The target was a bacterial transcriptional regulator of the GntR family. Its site was largely helical, mixing hydrophobic patches with polar and charged side chains.

Target sequence: MGAPISPSDIHSVLLTESNTIYNRLLSDITSGVLSSGDRLVTTQLAELYDSSINPVREALKQLEGEGFVTFQKNSGARVTQFEYATMRDVFELLQLLEPYFLQWFVDHYTDDQISRLRDIAKWMRQLDTSDFAGFRELDTAFHWHMYRNHYNKSAVQLWRQKKLVLQAMHANLAISKRRFVDAIDEHDEMLDLIASDQADAAIDALRQHIRCSGDYWQKVLAK

Starting nanobody: QVQLVESGGGLVQAGGSLRLSCAASGFFFFIYNMGWYRQAPGKQRELVAAIDLDGGILYGDSVKGRFTISRGNAKNTVYLQMNSLSVEDTAVYYCARGLFGGDLGNFDSSVDYWGQGTQVTVSS

Here is the predicted structure of the unmutated complex.
Amino acid sequence: MGAPISPSDIHSVLLTESNTIYNRLLSDITSGVLSSGDRLVTTQLAELYDSSINPVREALKQLEGEGFVTFQKNSGARVTQFEYATMRDVFELLQLLEPYFLQWFVDHYTDDQISRLRDIAKWMRQLDTSDFAGFRELDTAFHWHMYRNHYNKSAVQLWRQKKLVLQAMHANLAISKRRFVDAIDEHDEMLDLIASDQADAAIDALRQHIRCSGDYWQKVLAK
Amino acid sequence: QVQLVESGGGLVQAGGSLRLSCAASGFFFFIYNMGWYRQAPGKQRELVAAIDLDGGILYGDSVKGRFTISRGNAKNTVYLQMNSLSVEDTAVYYCARGLFGGDLGNFDSSVDYWGQGTQVTVSS
């Protein structure tokens, strides 16, 4: 084979068990399959994921470094118990990052991207109002679709990590019918403003959306 | 619960065609990147094809032009149409889901869920 390395060869990086296990644990934590405060017993996880112990241990150490897992002396790993201060800090970061991304999106979006956002918003409105997991997945996908193509990939990755922390914090919590419907209406309003090239108004709507979400979850997590 | 169930494998003569299906459940299928991998005996699992949430597609070099990945969002199913099969295509084929926020170009590093696999055997 004398040909240049193909794009497929570049992307044929061998998957390791620890990489796959890390991704599975992260998905289970952020979806609420593994709940805040849950004990993470390495042998039980290895059985659950059909893996040896070392890849699980390595994945848990990585998740600890990222704030999803805490280790306690002689009691092992737990899903991080998130608190009010963590929620506040995350929403303050979202208020900085998301308007920055949205300005770029309004200046560069395609019709296909708007159509995709409309589809996501429509599917959110079709959800049963008790489908909280579906709501969280589609809400995150809505924002991800607006931000994923931004040129500042470091900022996008930071946002993704913080959004996943947010998902983990409320993964097992109910969302009131009023907040459920209001959030969907806020997405539709934002889309209308973007599609009419009203960048300043769209950013204002986004800031209000983040504030409303933050206020709601702050009250839910307050003691 | 996330589930990926492959079907459509079997025995096929060289030069023939086969269509694999992966039925997905327990998540909103259309917003995730999906892929097909294969593993031949004694070899490591390799990416065959991946498709992102916007319809972007990545193929492995050995299957480009012969295999087609597609997704049926109404049926929560990802497909792999395999044409012009040769003995070298004999493998267990696995469906895979990409972790939220992964780019198509980094699909290999983003897999969080695997199917159980379906055997494809190409006879001469």
């Amino acid at each position: 084979m004398g040909a240049p390395i193909s794009p497929s060869d570049i992307h044929s990086v061998l998957l390791t068990e620890s990489n796959t296990i890390y991704n599975r644990l992260l998905s289970d934590i952020t979806s609420g399959v593994l709940s805040s405060g849950d004990r993470l017993v390495t042998t039980q996880l290895a059985e659950l994921y059909d893996s040896s112990i070392n890849p699980v241990r390595e994945a848990l150490k990585q998740l600890e470094g990222e704030g999803f897992v805490t280790f306690q002396k002689n009691s092992g790993a737990r899903v991080t118990q998130f608190e009010y201060a963590t929620m506040r800090d995350v929403f303050e970061l979202l208020q900085l990052l998301e308007p920055y991304f949205l300005q770029w999106f309004v200046d560069h979006y395609t019709d296909d991207q708007i159509s995709r956002l409309r589809d996501i918003a429509k599917w959110m409105r079709q959800l049963d109002t008790s489908d909280f997991a579906g709501f969280r997945e589609l809400d995150t996908a809505f924002h991800w679709h607006m931000y994923r193509n931004h040129y500042n990939k470091s900022a996008v990755q930071l946002w993704r990590q913080k959004k996943l922390v947010l998902q983990a914090m409320h993964a097992n919590l109910a969302i009131s019918k009023r907040r459920f419907v209001d959030a969907i209406d806020e997405h539709d309003e934002m889309l209308d403003l973007i599609a009419s090239d009203q960048a300043d108004a769209a950013i204002d709507a986004l800031r209000q959306h983040i504030r409303c979400s933050g206020d709601y979850w702050q009250k839910v997590l307050a003691k | 619960q996330v589930q990926l169930v492959e079907s459509g494998g079997g025995l096929v003569q060289a030069g023939g065609s086969l269509r694999l299906s992966c039925a997905a459940s327990g998540f909103f299928f259309f917003i995730y990147n999906m892929g097909w991998y294969r593993q031949a005996p004694g070899k490591q699992r390799e990416l065959v094809a991946a498709i992102d949430l916007d319809g972007g597609i990545l193929y492995g070099d050995s299957v480009k032009g012969r295999f087609t990945i597609s997704r049926g969002n109404a049926k929560n199913t990802v497909y792999l149409q395999m044409n012009s099969l040769s003995v070298e295509d004999t493998a267990v084929y696995y469906c895979a889901r990409g972790l939220f926020g992964g780019d198509l170009g980094n699909f290999d590093s983003s897999v969080d869920y695997w199917g159980q696999g379906t055997q494809v055997t190409v006879s001469s």

Numbering runs sequentially along each chain, without an antibody scheme. All structures were computed, and every verdict on binding was a prediction from a modeled interface, not a measurement.

The nanobody's CDR1 loop lay around the target's Glu137 and Leu138, CDR2 faced Arg116 and Arg148, and CDR3 reached from Asn23 to Trp144. Each variant altered the working design, the best nanobody up to that point.

## Variant 1

Proline in place of Phe28, phenylalanine in place of Leu99 and glycine in place of Asp103 were predicted to be severely damaging. Phe28 had rested against the target's Leu127, Gly134, Glu137 and Leu138, with a backbone hydrogen bond to Glu137. Proline lacks both the aromatic ring and a backbone NH, a plausible cost, but the variant could not be placed reliably.

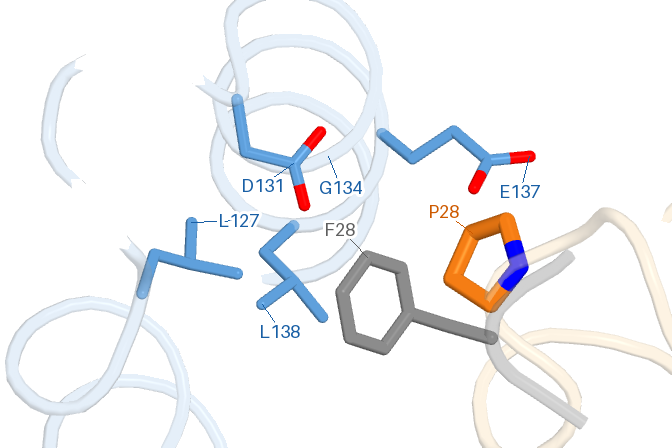
Proline (orange) in place of Phe28 (gray), overlaid on the earlier pose, with target Leu127, Glu137 and Leu138 (blue). The close-ups each come from a single predicted structure, whose polar contacts are dashed; some don't hold up in repeat predictions, and the text doesn't count them.

## Variant 2

Serine in place of Arg97 and alanine in place of Gly105 were also predicted to be very damaging. Arg97 had only grazed the target's Ser27, Gly105 had no lasting contact, and no dependable complex emerged. The contacts offered no explanation; CDR3 may have changed shape.

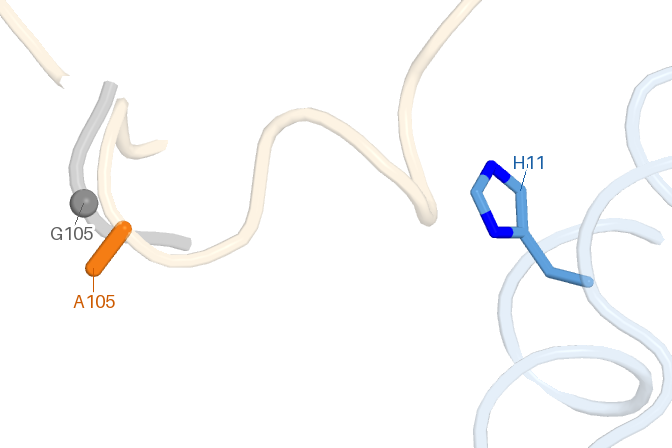
Alanine in place of Gly105, with target His11.

## Variant 3

The prediction for lysine in place of Arg97, asparagine in place of Ser109 and arginine in place of Asp112 was heavily damaging. Ser109's backbone had hydrogen-bonded to the target's Asn23, and Asp112 to its Ser27. A long, positive arginine may have fitted poorly there, though the new binding geometry was uncertain.

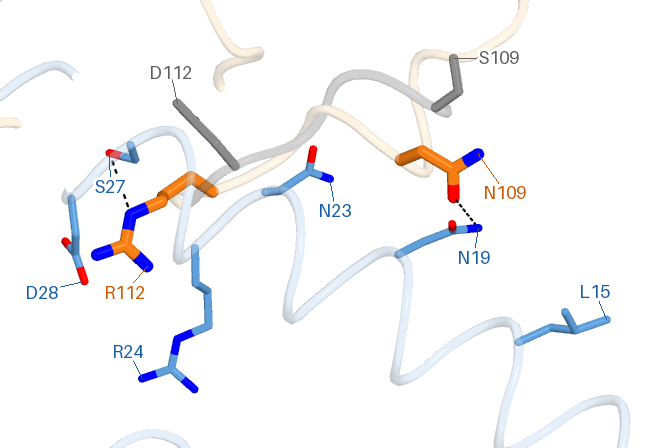
Arginine in place of Asp112 and asparagine in place of Ser109, with target Asn23, Arg24 and Ser27.

## Variant 4

Isoleucine in place of Leu53 and glutamate in place of Asp54 were predicted to be advantageous, and both were kept. Asp54 had formed salt bridges with the target's Arg116 and Arg148. Glu54 retained the Arg148 bridge, lay against both arginines and hydrogen-bonded to Asn149, while Ile53 touched Arg148 as well as His145. Glutamate's reach and the added packing may have outweighed the lost bridge.

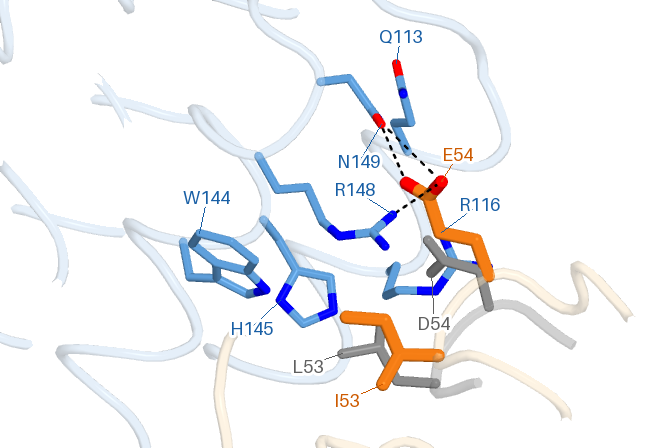
Glutamate in place of Asp54 and isoleucine in place of Leu53, with target Arg116, Arg148 and Asn149.

## Variant 5

Aspartate in place of Ile53, glutamine in place of Ser110 and histidine in place of Asp112 were predicted to be strongly damaging. No trustworthy pose resulted. The changes may have disturbed Ile53's packing against target His145 and Arg148, Asp112's bond to target Ser27, or both.

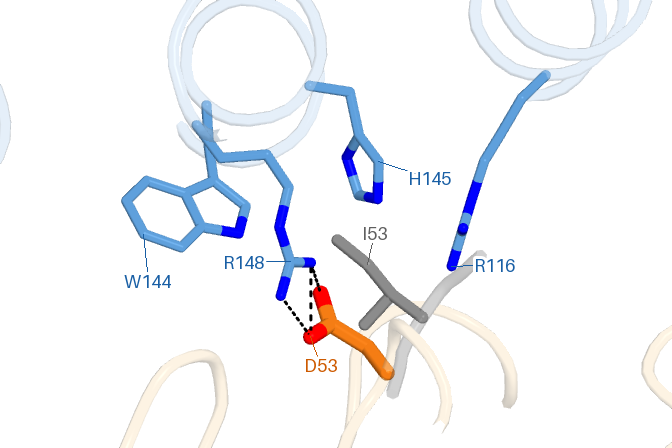
Aspartate in place of Ile53, with target His145 and Arg148.

## Variant 6

Glycine in place of both Ser109 and Asp112 was, by prediction, severely damaging. Gly109 kept the backbone bond to the target's Asn23, which needs no side chain. Gly112 lost its packing and its bond to target Ser27, the likelier cost, although two glycines could also have loosened the loop.

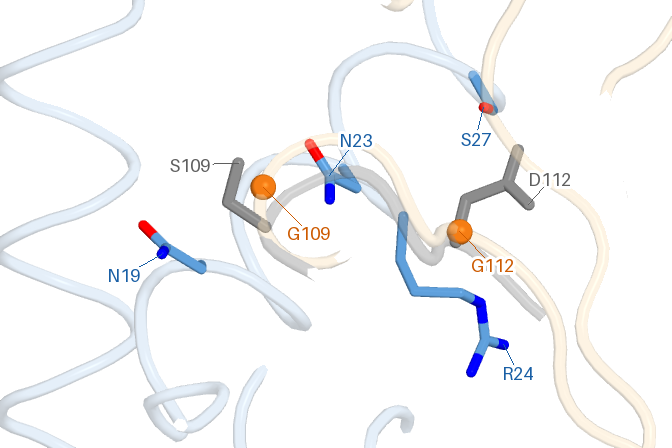
Glycines in place of Ser109 and Asp112, with target Asn23 and Ser27.

## Variant 7

Aspartate in place of Phe28 and proline in place of Tyr32 were predicted to be highly damaging. Both aromatic residues had contacted the target's Glu137, Tyr32 through a hydrogen bond. Aspartate might repel that glutamate, and proline cannot donate such a bond, but no reliable model confirmed either effect.

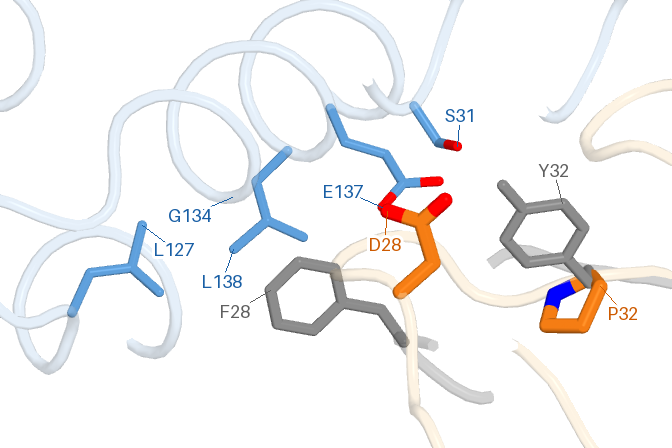
Aspartate in place of Phe28 and proline in place of Tyr32, overlaid on the earlier pose, with target Glu137 and Leu138.

## Variant 8

Valine in place of both Phe29 and Gly102 was predicted to be advantageous, and the pair entered the working design. Position 29 still had no stable contact, and Val102 merely brushed the target's Trp144 and Arg160. Phe28 regained its backbone bond to target Glu137 while some packing was lost, so the benefit may have come indirectly, through loop shape.

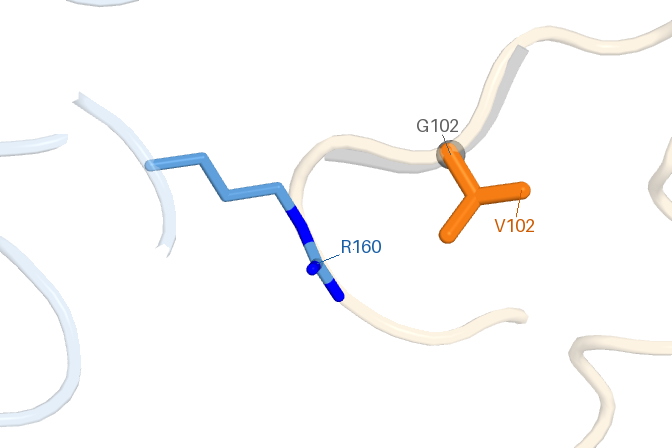
Valine in place of Gly102, with target Arg160.

## Variant 9

Valine in place of Asn33, aspartate in place of Gly55 and isoleucine in place of Val111 were predicted to be advantageous and were carried forward. Where glycine had scarcely reached the target's Arg116, Asp55 formed a salt bridge. Val33 had no steady contact, and Ile111 preserved the backbone bond to target Asn23. The bridge was a plausible contributor, though not isolated, and the nanobody's similarly positive Arg71 also approached Arg116.

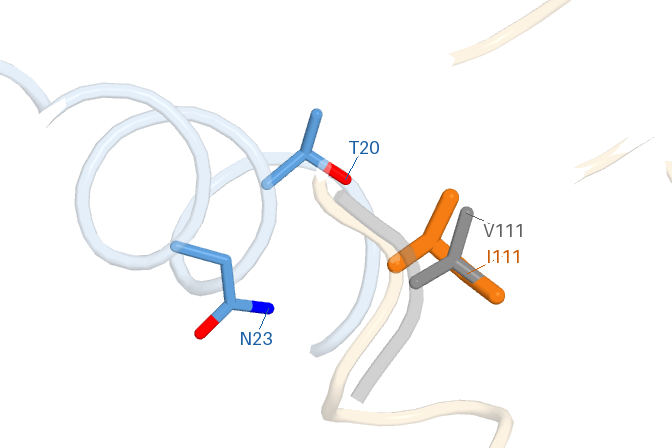
Isoleucine in place of Val111, with target Thr20 and Asn23.

## Variant 10

Methionine in place of Phe27, leucine in place of Ile53 and isoleucine in place of Phe100 were predicted to be tolerated, without gain, and were not kept. Position 27 stayed peripheral, and Leu53 reproduced isoleucine's contacts. Ile100 lost the target's Trp144 but held Thr140 and the backbone bond to Arg160. A new bridge from Asp52 to target Arg148 may have compensated.

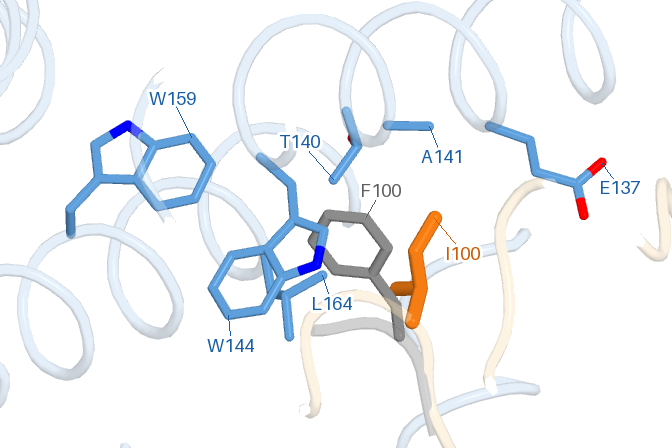
Isoleucine in place of Phe100, with target Thr140 and Trp144.

## Variant 11

Restoring leucine in place of Ile53, aspartate in place of Glu54 and valine in place of Ile111 was predicted to be damaging. Asp54 bridged the target's Arg116 and Arg148 but lost the packing on Arg116, and positions 53 and 54 both lost backbone bonds to it. Val111 bonded as before. Close fit seemed to matter more than an extra salt bridge.

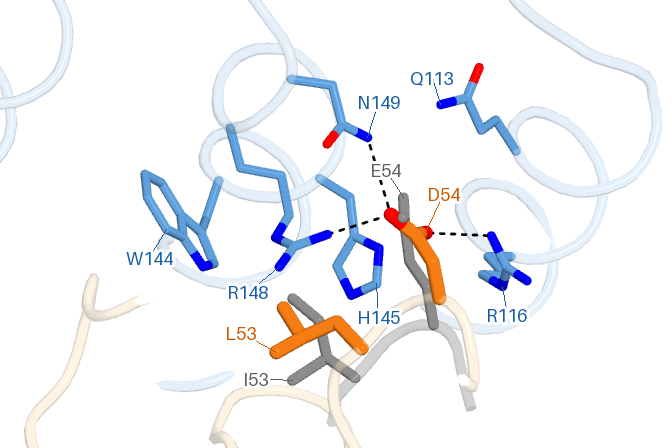
Aspartate in place of Glu54 and leucine in place of Ile53, with target Arg116 and Arg148.

## Variant 12

Lysine in place of both Arg97 and Asp108, with methionine in place of Ser110, was predicted to be neutral, so the working design stood. All three positions only skimmed the target before and after, which probably left room even for a charge reversal.

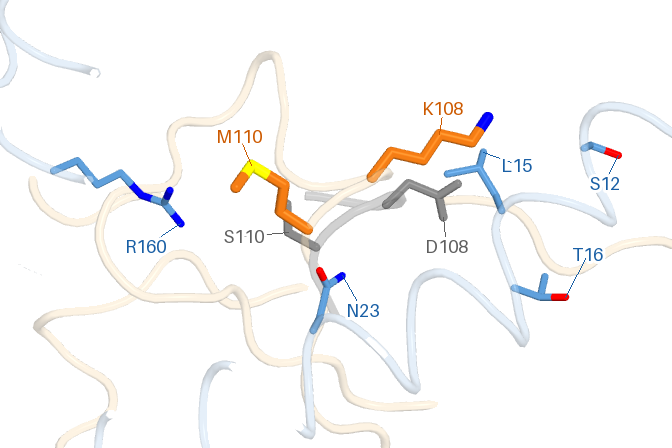
Lysine in place of Asp108 and methionine in place of Ser110, with target Leu15, Asn23 and Arg160.

## Variant 13

Glutamate in place of Ile31 and aspartate in place of Ser110 were predicted to be very damaging. Ile31 had nestled against the target's Glu137 and Ala141, whereas Ser110 was peripheral. An acid beside Glu137 was the likelier problem, though the variant's pose remained unresolved.

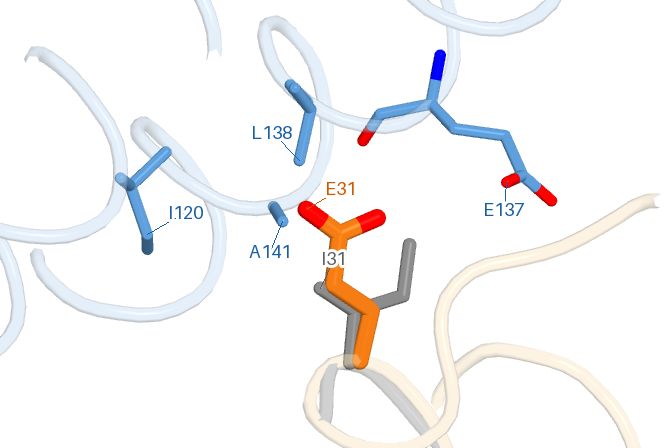
Glutamate in place of Ile31, overlaid on the earlier pose, with target Glu137 and Ala141.

## Variant 14

With histidine in place of Leu99 and serine in place of Asp112, the predicted effect was damaging. His99 gained hydrogen bonds to the target's Asn23 and Arg160 but lost contact with Leu26. Ser112 still bonded to target Ser27 without packing against it. New polar bonds apparently did not repay the lost packing.

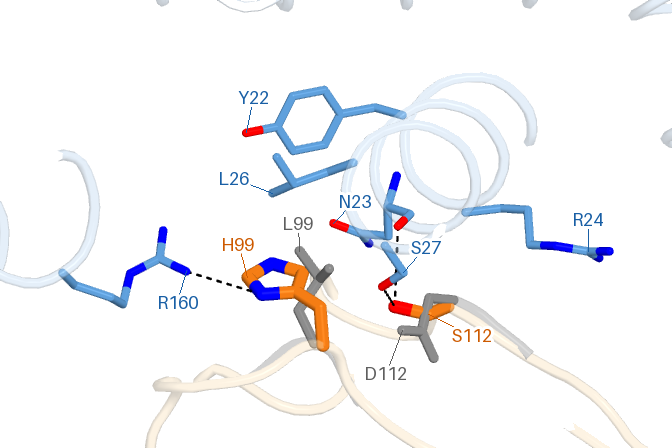
Histidine in place of Leu99 and serine in place of Asp112, with target Asn23, Leu26 and Ser27.

## Variant 15

Proline in place of Phe30, valine in place of Ile31 and asparagine in place of Ser110 were predicted to be tolerated, but no better, and were not adopted. Pro30 kept the target's Trp123 while losing Leu138, and Val31 kept Ala141 while trading Glu137 for Ile120. Asn110 remained marginal. Smaller nonpolar side chains seemed adequate here.

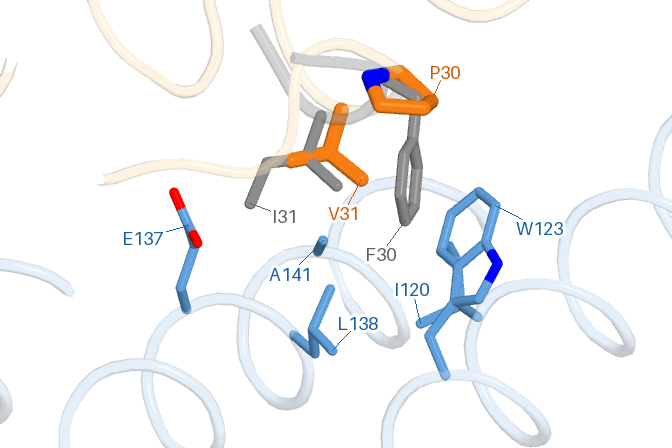
Proline in place of Phe30 and valine in place of Ile31, with target Ile120, Trp123 and Ala141.

## Variant 16

Isoleucine in place of Asp52, glutamine in place of Glu54 and tryptophan in place of Asp108 were predicted to be severely damaging. Glu54 had bridged to the target's Arg148, with Asp52 nearby. Removing both charges probably suited this basic patch poorly, but no credible complex was obtained, and the bulky tryptophan may have contributed.

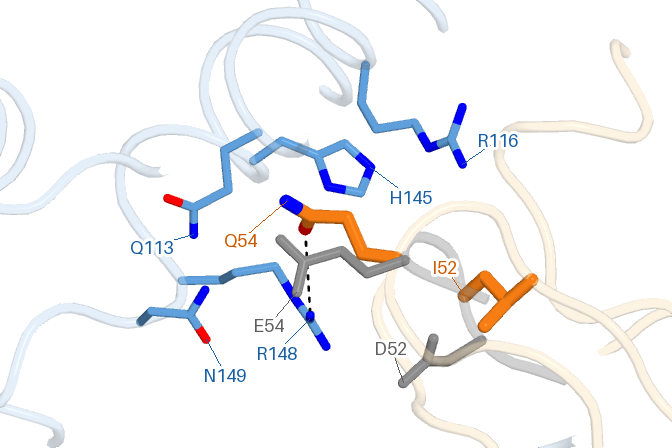
Glutamine in place of Glu54 and isoleucine in place of Asp52, with target Arg116 and Arg148.

## The resulting design

The best design was variant 9, which included the changes from variants 4 and 8 and was predicted to bind far better than the starting nanobody.

Final sequence: QVQLVESGGGLVQAGGSLRLSCAASGFFVFIYVMGWYRQAPGKQRELVAAIDIEDGILYGDSVKGRFTISRGNAKNTVYLQMNSLSVEDTAVYYCARGLFGVDLGNFDSSIDYWGQGTQVTVSS

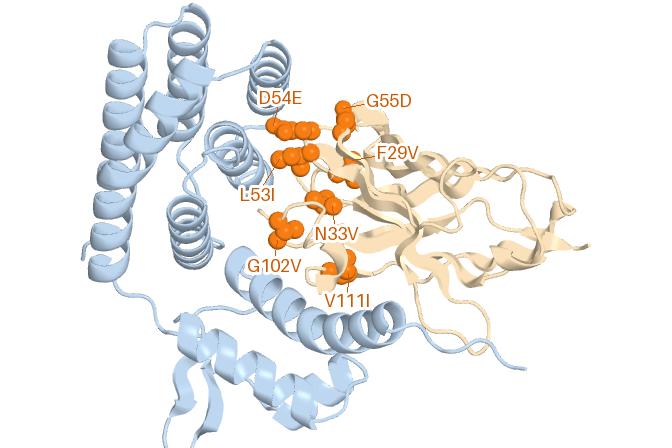
The final complex, with the target pale blue, the nanobody pale orange and changed side chains as orange spheres.

In CDR1, the predictions favored nonpolar side chains at positions 28, 30 and 31 over the target's Trp123, Leu138 and Ala141, with Tyr32 bonding to its Glu137. In CDR2, they favored an aliphatic residue at 53, followed by Glu54 and Asp55 facing the target's Arg148 and Arg116. In CDR3, they favored Leu99 against target Leu26, a hydrophobic residue at 100, backbone bonds from 109 and 111 to target Asn23, and Asp112 at target Ser27.

Because changes always came in groups, these preferences remained inferences. The predictions weighed against combinations that put acids at nanobody positions 28 or 31, stripped negative charge from CDR2, or replaced Leu99 or Asp112.